Q: The target is a type II toxin-antitoxin system VapC family toxin from Caldilinea sp.

Target sequence: MIYLDTSALVAYYVPEPLSDIAQERLLAASAVMVSELAQIEFFSALALRQRLGHLSLSDAQRVATLFASHLAQGLYISLHLSSAVYQQAQMYIRRFDLAVKAPDALHLATAAFAQAPLVTADRQLARNAELLDIPCELLSP

Starting nanobody, numbered sequentially: EVQLVESGGGVVQPGGSLRLSCVASRIDYVLGNVAWYRQTPGNQRDWLATITFLDTTKYADSVKGRFTVSRDNAKNTVYLQMNSLRPEDTALYYCRDLFPGYWGQGTLVTVSS

The predicted pose of the binder on its target:
Amino acid sequence: MIYLDTSALVAYYVPEPLSDIAQERLLAASAVMVSELAQIEFFSALALRQRLGHLSLSDAQRVATLFASHLAQGLYISLHLSSAVYQQAQMYIRRFDLAVKAPDALHLATAAFAQAPLVTADRQLARNAELLDIPCELLSP
Amino acid sequence: EVQLVESGGGVVQPGGSLRLSCVASRIDYVLGNVAWYRQTPGNQRDWLATITFLDTTKYADSVKGRFTVSRDNAKNTVYLQMNSLRPEDTALYYCRDLFPGYWGQGTLVTVSS
């Protein structure tokens, strides 16, 4: 089983150089987890790409509908962010020796509490996972 | 439970054409990234073509220029147009929704004189 951050989700649904690798990784996983944070961030990423002209409005709507359908069909395990996850994320930040922002710390804590490797396309997040001894797979060409 | 359903297979002469269709068994299931495969007896399934939800396509070298994958999102259907068919194209043809990996039961294509 694996936990996806938002960068891995975007790689799967929106065509980019990592899309084939993301597709293979999702297909190989026994279970795929996404947090409520990753879900909100995914729709925000579609909105940004649409505002920048990298996706048409129609395509952003189609992708959003597909992802919502996958959630409704139970293809993802949707994770709530508990108080314990928020506290652990705070502890990661309060080290003051990592370049980690609040959303990143929440992804790291969520993956750790789920006992699943973090799958991400974000190199800095993968580096922070390594430094925290959190299992992580970086999607790269 | 979702199953994919292929249709459009049959018997055709060399040089002929067929169009295969792939649909989901449930009307509320949206097909995502879909691939077509084929299988001859005693062999593994061979990948032929993939179409993403946003219509990007890829083809195996063995079928480039003869096969075209397409989709109609309004009908929630993926197609494989097969032209210039050869006897070696005789196989059981499958579609697959690549996440979570659902398969169809297959549709038989026979190319013979």

A: All structures and binding outcomes here are computed predictions, and none has been measured.

Q: What does G32M/Y102L do to the nanobody?

A: The predicted effect is strongly negative. Gly32 in CDR1 only grazes the target's Leu66, and Tyr102 in CDR3 its Leu75. The variant has no reliable binding pose. Methionine may need room that glycine does not, but either mutation could be responsible. The starting design remains the current lead.

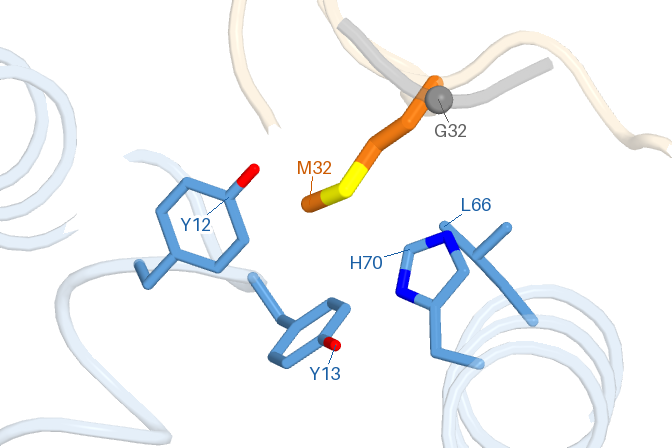
G32M near target Tyr12, Tyr13, Leu66 and His70, with the old side chain gray, the new one orange and target residues blue. Each close-up shows one of several predicted models, with close polar atoms joined by dashes; the text follows the consensus of the predictions, so the two can differ.

Q: What about L54Y, in CDR2?

A: This variant is less likely to bind, by the model. Leu54 rests against the target's Pro15, Asp59 and Val63. Tyrosine keeps those contacts, adds Val14 and hydrogen-bonds to the backbone of Tyr13. The extra contacts do not explain the loss, though burying a polar hydroxyl may cost more than the bond returns.

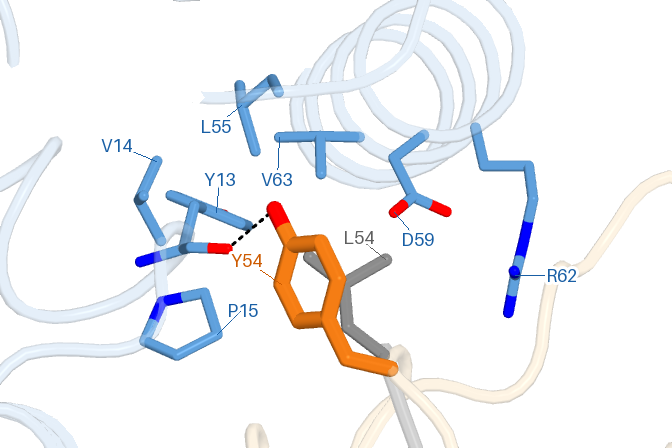
L54Y with target Tyr13, Val14, Pro15, Asp59 and Val63.

Q: And F99H, in CDR3?

A: The predicted effect is neutral. Phe99 lies against the target's Tyr12, Leu26, Val32, Leu75 and Tyr76. Histidine trades Val32 for His70 and hydrogen-bonds to Tyr76, so a smaller, more polar ring seems able to serve here. Phe99 stays.

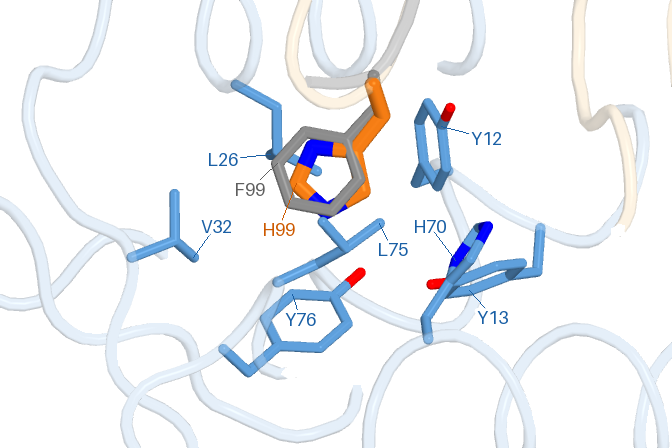
F99H among target Tyr12, Leu26, Val32, His70, Leu75 and Tyr76.

Q: How does P100I fare?

A: It is about as likely to bind as the current lead, by the model. Pro100 in CDR3 sits on the target's Leu75, whereas isoleucine only brushes Leu27. Elsewhere, the binder's Thr52 and Thr56 gain contact with target Pro15 while its Phe99 loses target Val32. Such changes may cancel out.

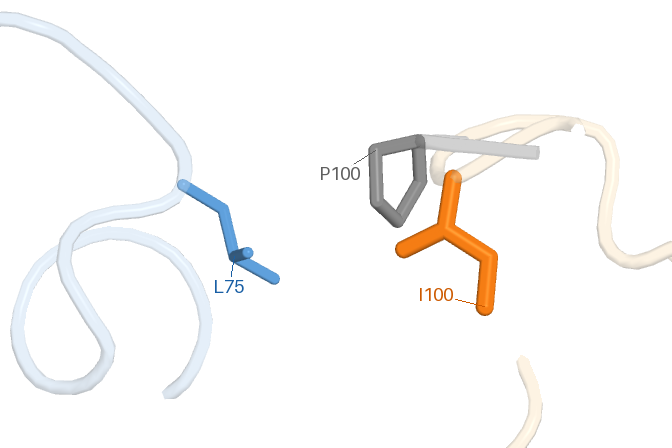
P100I beside target Leu75.

Q: What happens with T56K, in CDR2?

A: The prediction hardly moves. Thr56 skims the target's Pro15, and the longer lysine settles against it. Its charge finds no partner, and the added packing brings no evident benefit.

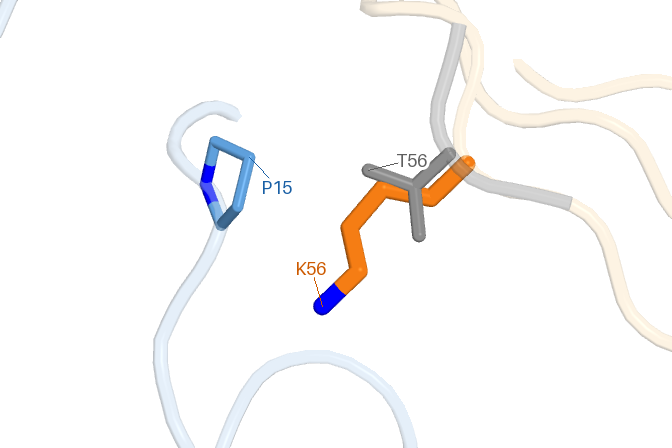
T56K beside target Pro15.

Q: And D55Q, next door?

A: The predicted effect is again neutral. Asp55 forms a salt bridge with the target's Arg62, while uncharged glutamine makes no lasting contact. The binder's Phe53 also loses its backbone hydrogen bond to Arg62. Neither interaction appears essential.

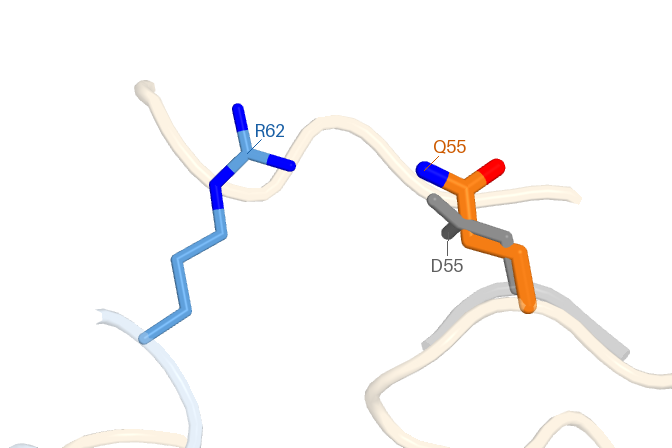
D55Q near target Arg62.

Q: What does F53L do?

A: By the model, the chance of binding is essentially unchanged. Phe53 in CDR2 packs against the target's Arg62, Val63 and Leu66, with a backbone hydrogen bond to Arg62. Leucine preserves all of this, suggesting that the aromatic ring is optional.

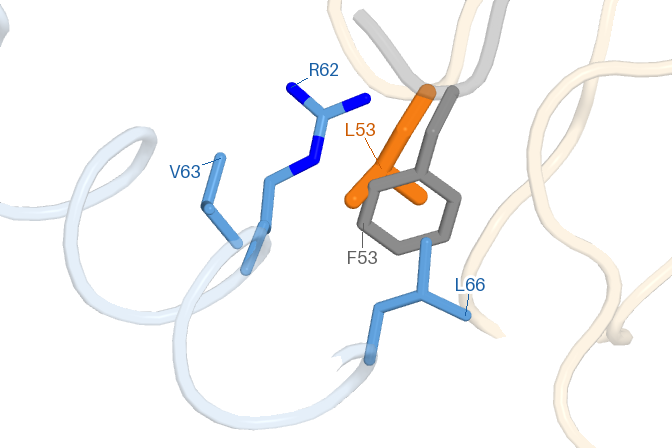
F53L against target Arg62, Val63 and Leu66.

Q: What about L54G?

A: The variant is far less likely to bind, by the model, and no dependable pose emerges. Glycine removes the side chain that meets the target's Pro15, Asp59 and Val63. It probably leaves a gap and may also loosen CDR2.

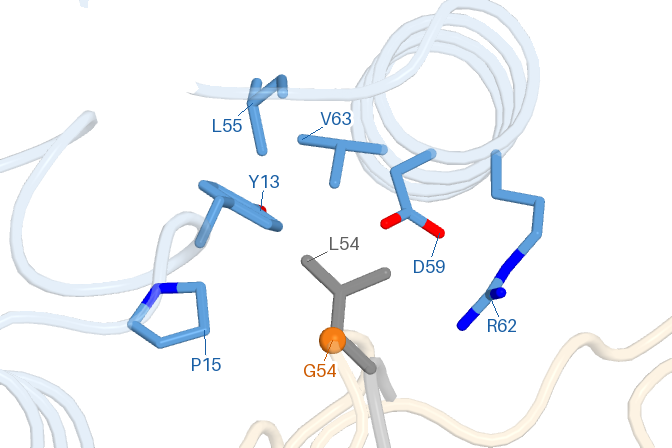
L54G near target Pro15, Asp59 and Val63.

Q: How does Y29W/L54N turn out?

A: Its predicted effect is strongly negative, with no trustworthy pose. Tyr29 in CDR1 normally leans on the target's Gln73, and tryptophan is bulkier. Asparagine puts a polar amide where leucine meets the target's nonpolar Pro15 and Val63. That would fit the other results at position 54, but the two mutations cannot be separated.

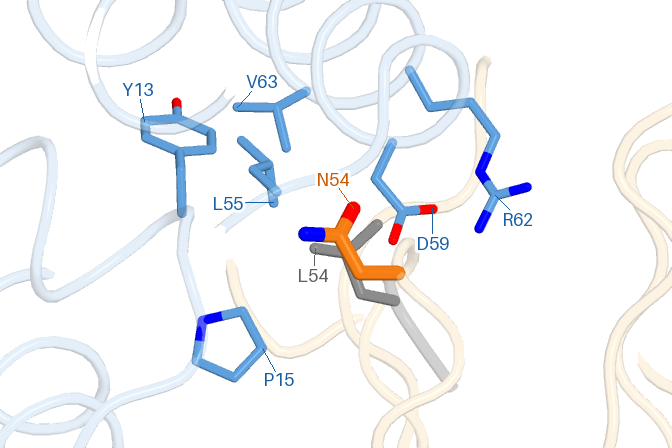
L54N near target Pro15, Asp59 and Val63.

Q: And K58Y/R96S?

A: The model makes this variant less likely to bind. Lys58 in CDR2 gives up its salt bridge to the target's Asp20, and tyrosine instead touches Ser19 and hydrogen-bonds to the backbone of Glu16. In CDR3, Ser96 keeps arginine's contact with target Leu27 and adds a backbone hydrogen bond to Gln23. The pose shifts, and the binder's Asn33 and Leu98 lose their contacts with Gln23. The broken salt bridge may matter, but neither mutation is isolated.

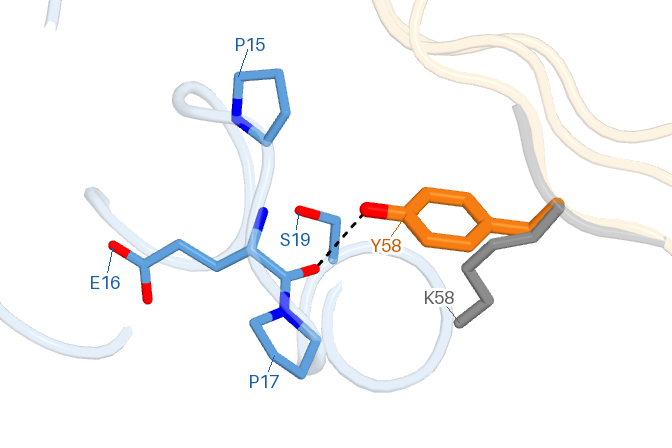
K58Y near target Pro15, Glu16, Pro17 and Ser19, with the old binder laid onto the new pose.

Q: What does L54F give?

A: No real change is predicted. Phenylalanine keeps leucine's contacts with the target's Pro15, Asp59 and Val63 and also reaches its Leu55. Since this ring is tolerated, tyrosine's problem is probably its hydroxyl. Leu54 stays.

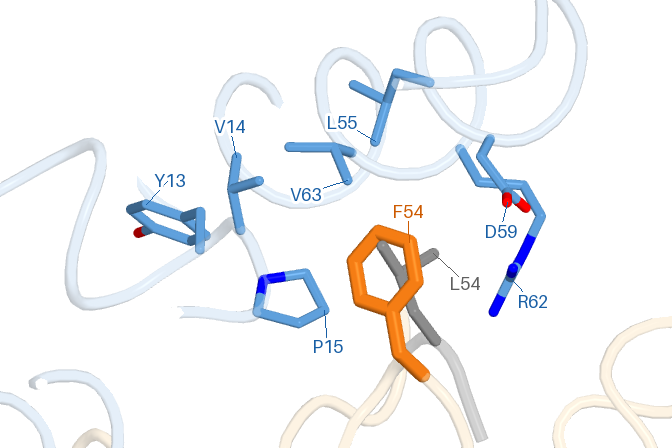
L54F with target Pro15, Leu55, Asp59 and Val63.

Q: What about P100K?

A: The predicted effect is neutral. Lysine retains proline's packing on the target's Leu75 and hydrogen-bonds to that residue's backbone. Meanwhile, the binder's Arg96 loses target Leu27, and its Phe99 exchanges target Val32 for His70. The contacts rearrange without apparent gain.

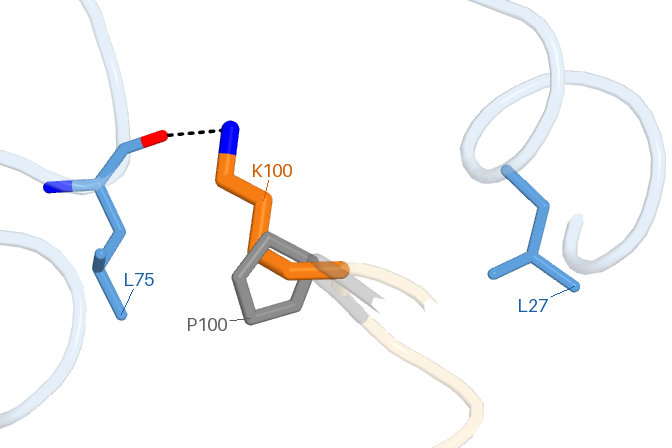
P100K with target Leu27 and Leu75.

Q: And N33M, in CDR1?

A: Binding becomes much less likely, by the model. Asn33 hydrogen-bonds to the target's Gln23, and with methionine no convincing pose is found. F53L loses that same bond harmlessly, so the trouble may be fitting a longer, nonpolar side chain here.

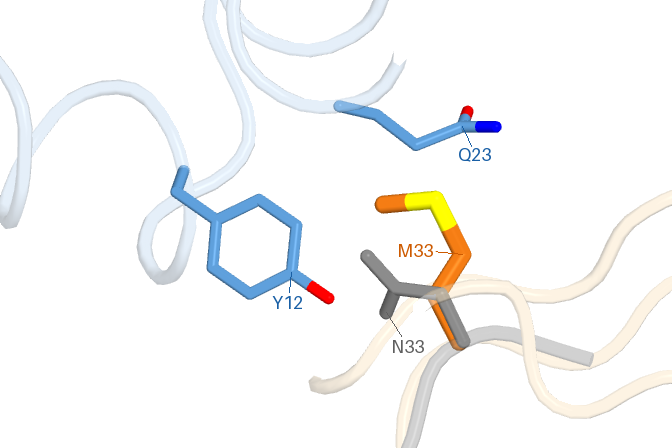
N33M near target Tyr12 and Gln23.

Q: How does P100F fare?

A: The predicted effect is positive, and this variant becomes the current lead. Where proline meets only the target's Leu75, phenylalanine also reaches His70 and Tyr76. The binder's Phe99 leaves target Leu26 and Val32, gaining contact with Tyr13 and a backbone hydrogen bond to Tyr12. A broad, flat ring seems to suit this partly aromatic surface in a way isoleucine and lysine do not.

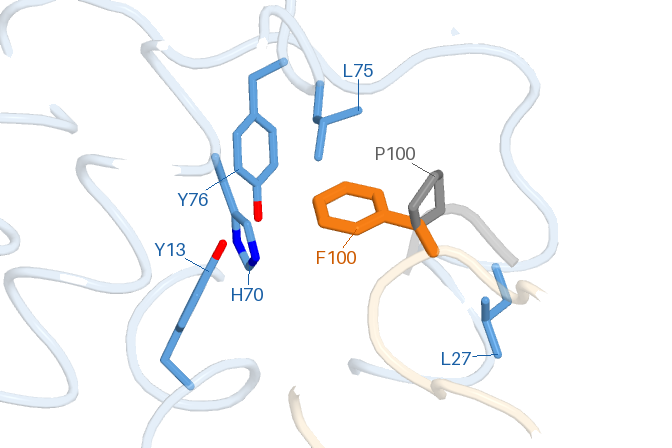
P100F with target His70, Leu75 and Tyr76.

Q: What does V30I do on that background?

A: It is more likely to bind, by the model, and joins P100F in the current lead. Valine and isoleucine at this CDR1 position both rest on the target's Leu66. No new partner explains the gain, but the extra carbon may make a snugger hydrophobic fit.

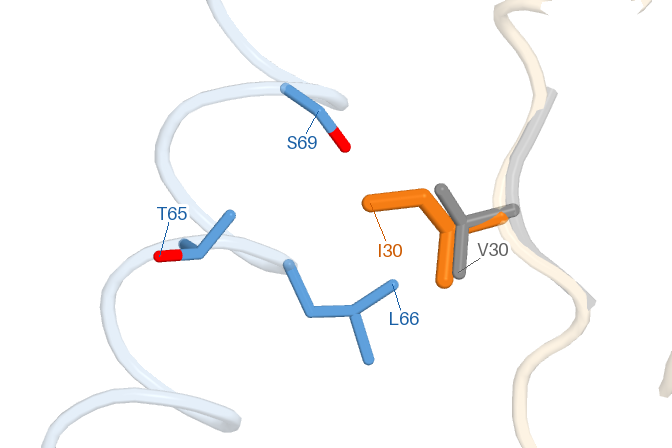
V30I near target Thr65, Leu66 and Ser69.

Q: And I30V/F100R?

A: The predicted effect is sharply negative. Valine still touches the target's Leu66 but reverses a favorable mutation. Arginine abandons phenylalanine's packing on target His70, Leu75 and Tyr76 to hydrogen-bond with the backbones of Leu26, Ala29 and Ser30. The binder's Phe99 also loses target Tyr13 and Leu66. Both mutations plausibly contribute, and the current lead keeps Ile30 and Phe100.

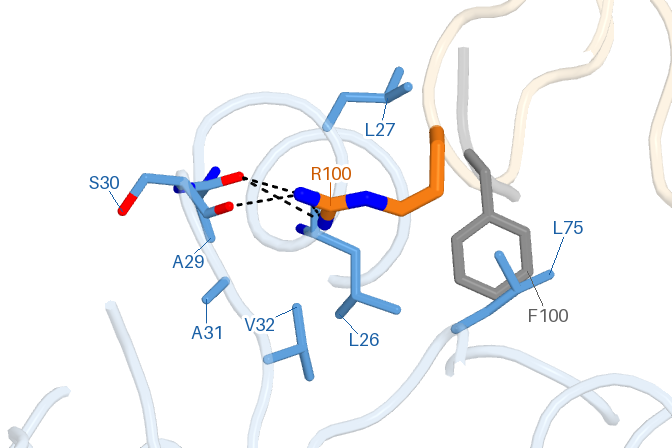
F100R with target Leu26, Ala29, Ser30 and Leu75.

Q: What comes of Y29F/F53I?

A: This variant is more likely to bind, by the model, and becomes the current lead. Tyr29, by now resting on the target's Leu75, gives way to a phenylalanine that only grazes Gln73. Ile53 keeps the backbone hydrogen bond to target Arg62 and the contact with Leu66, but lacks phenylalanine's packing on Arg62 and Val63. The binder's Leu54 gains target Val14, and its Asp55 regains the salt bridge to Arg62. CDR2 may be seating better, though neither mutation can take the credit alone.

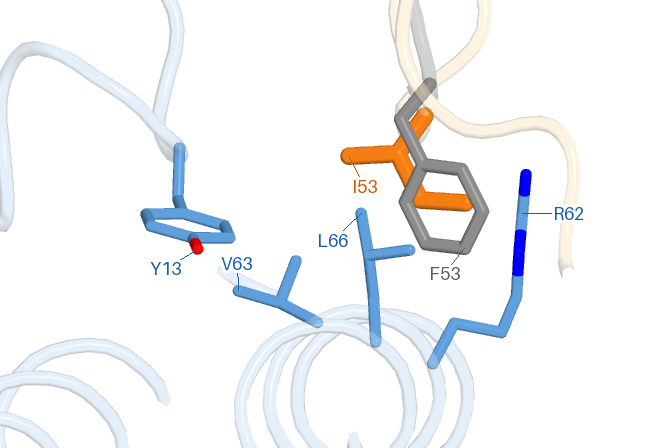
F53I near target Tyr13, Arg62, Val63 and Leu66.

Q: Which design is best overall?

A: The one carrying Y29F/V30I/F53I/P100F. By the model, it is far more likely to bind than the starting nanobody, and its interface is predicted with confidence.

Final sequence: EVQLVESGGGVVQPGGSLRLSCVASRIDFILGNVAWYRQTPGNQRDWLATITILDTTKYADSVKGRFTVSRDNAKNTVYLQMNSLRPEDTALYYCRDLFFGYWGQGTLVTVSS

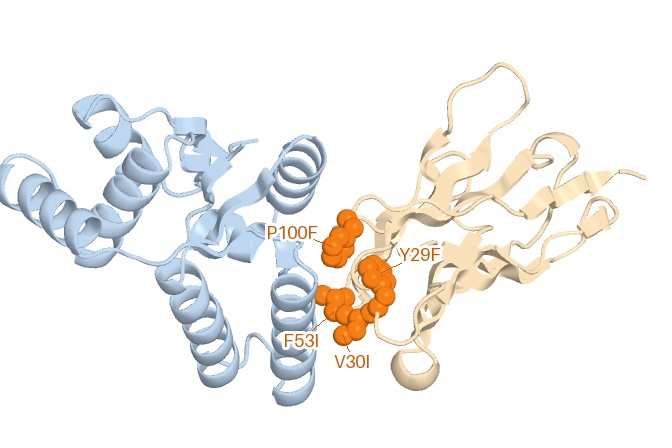
The final complex, with the target pale blue, the binder pale orange and side chains that differ from the start as orange spheres.

Q: What does this target want from a binder?

A: The predictions favor well-fitted hydrophobic side chains in all three loops. In CDR3, Phe100 covers the target's His70 and Leu75, while a ring at position 99 lies among its Tyr12, Tyr13, Leu66, His70 and Leu75. In CDR1, isoleucine is preferred to valine at position 30, against target Leu66. In CDR2, position 53 accepts several nonpolar residues, with isoleucine favored in combination with Phe29. Position 54 needs a sizable nonpolar side chain, leucine or phenylalanine, against target Pro15 and Val63.

Among the binder's polar residues, Asn33 is best retained, and Lys58's salt bridge to target Asp20 may be worth keeping, while Asp55 and Thr56 tolerate replacement. The predictions argue against glycine or tyrosine at 54 and methionine at 33. Methionine at 32, asparagine at 54 and arginine at 100 are suspect, though each appears only alongside another mutation. An added hydrogen bond is not by itself a sign of better predicted binding.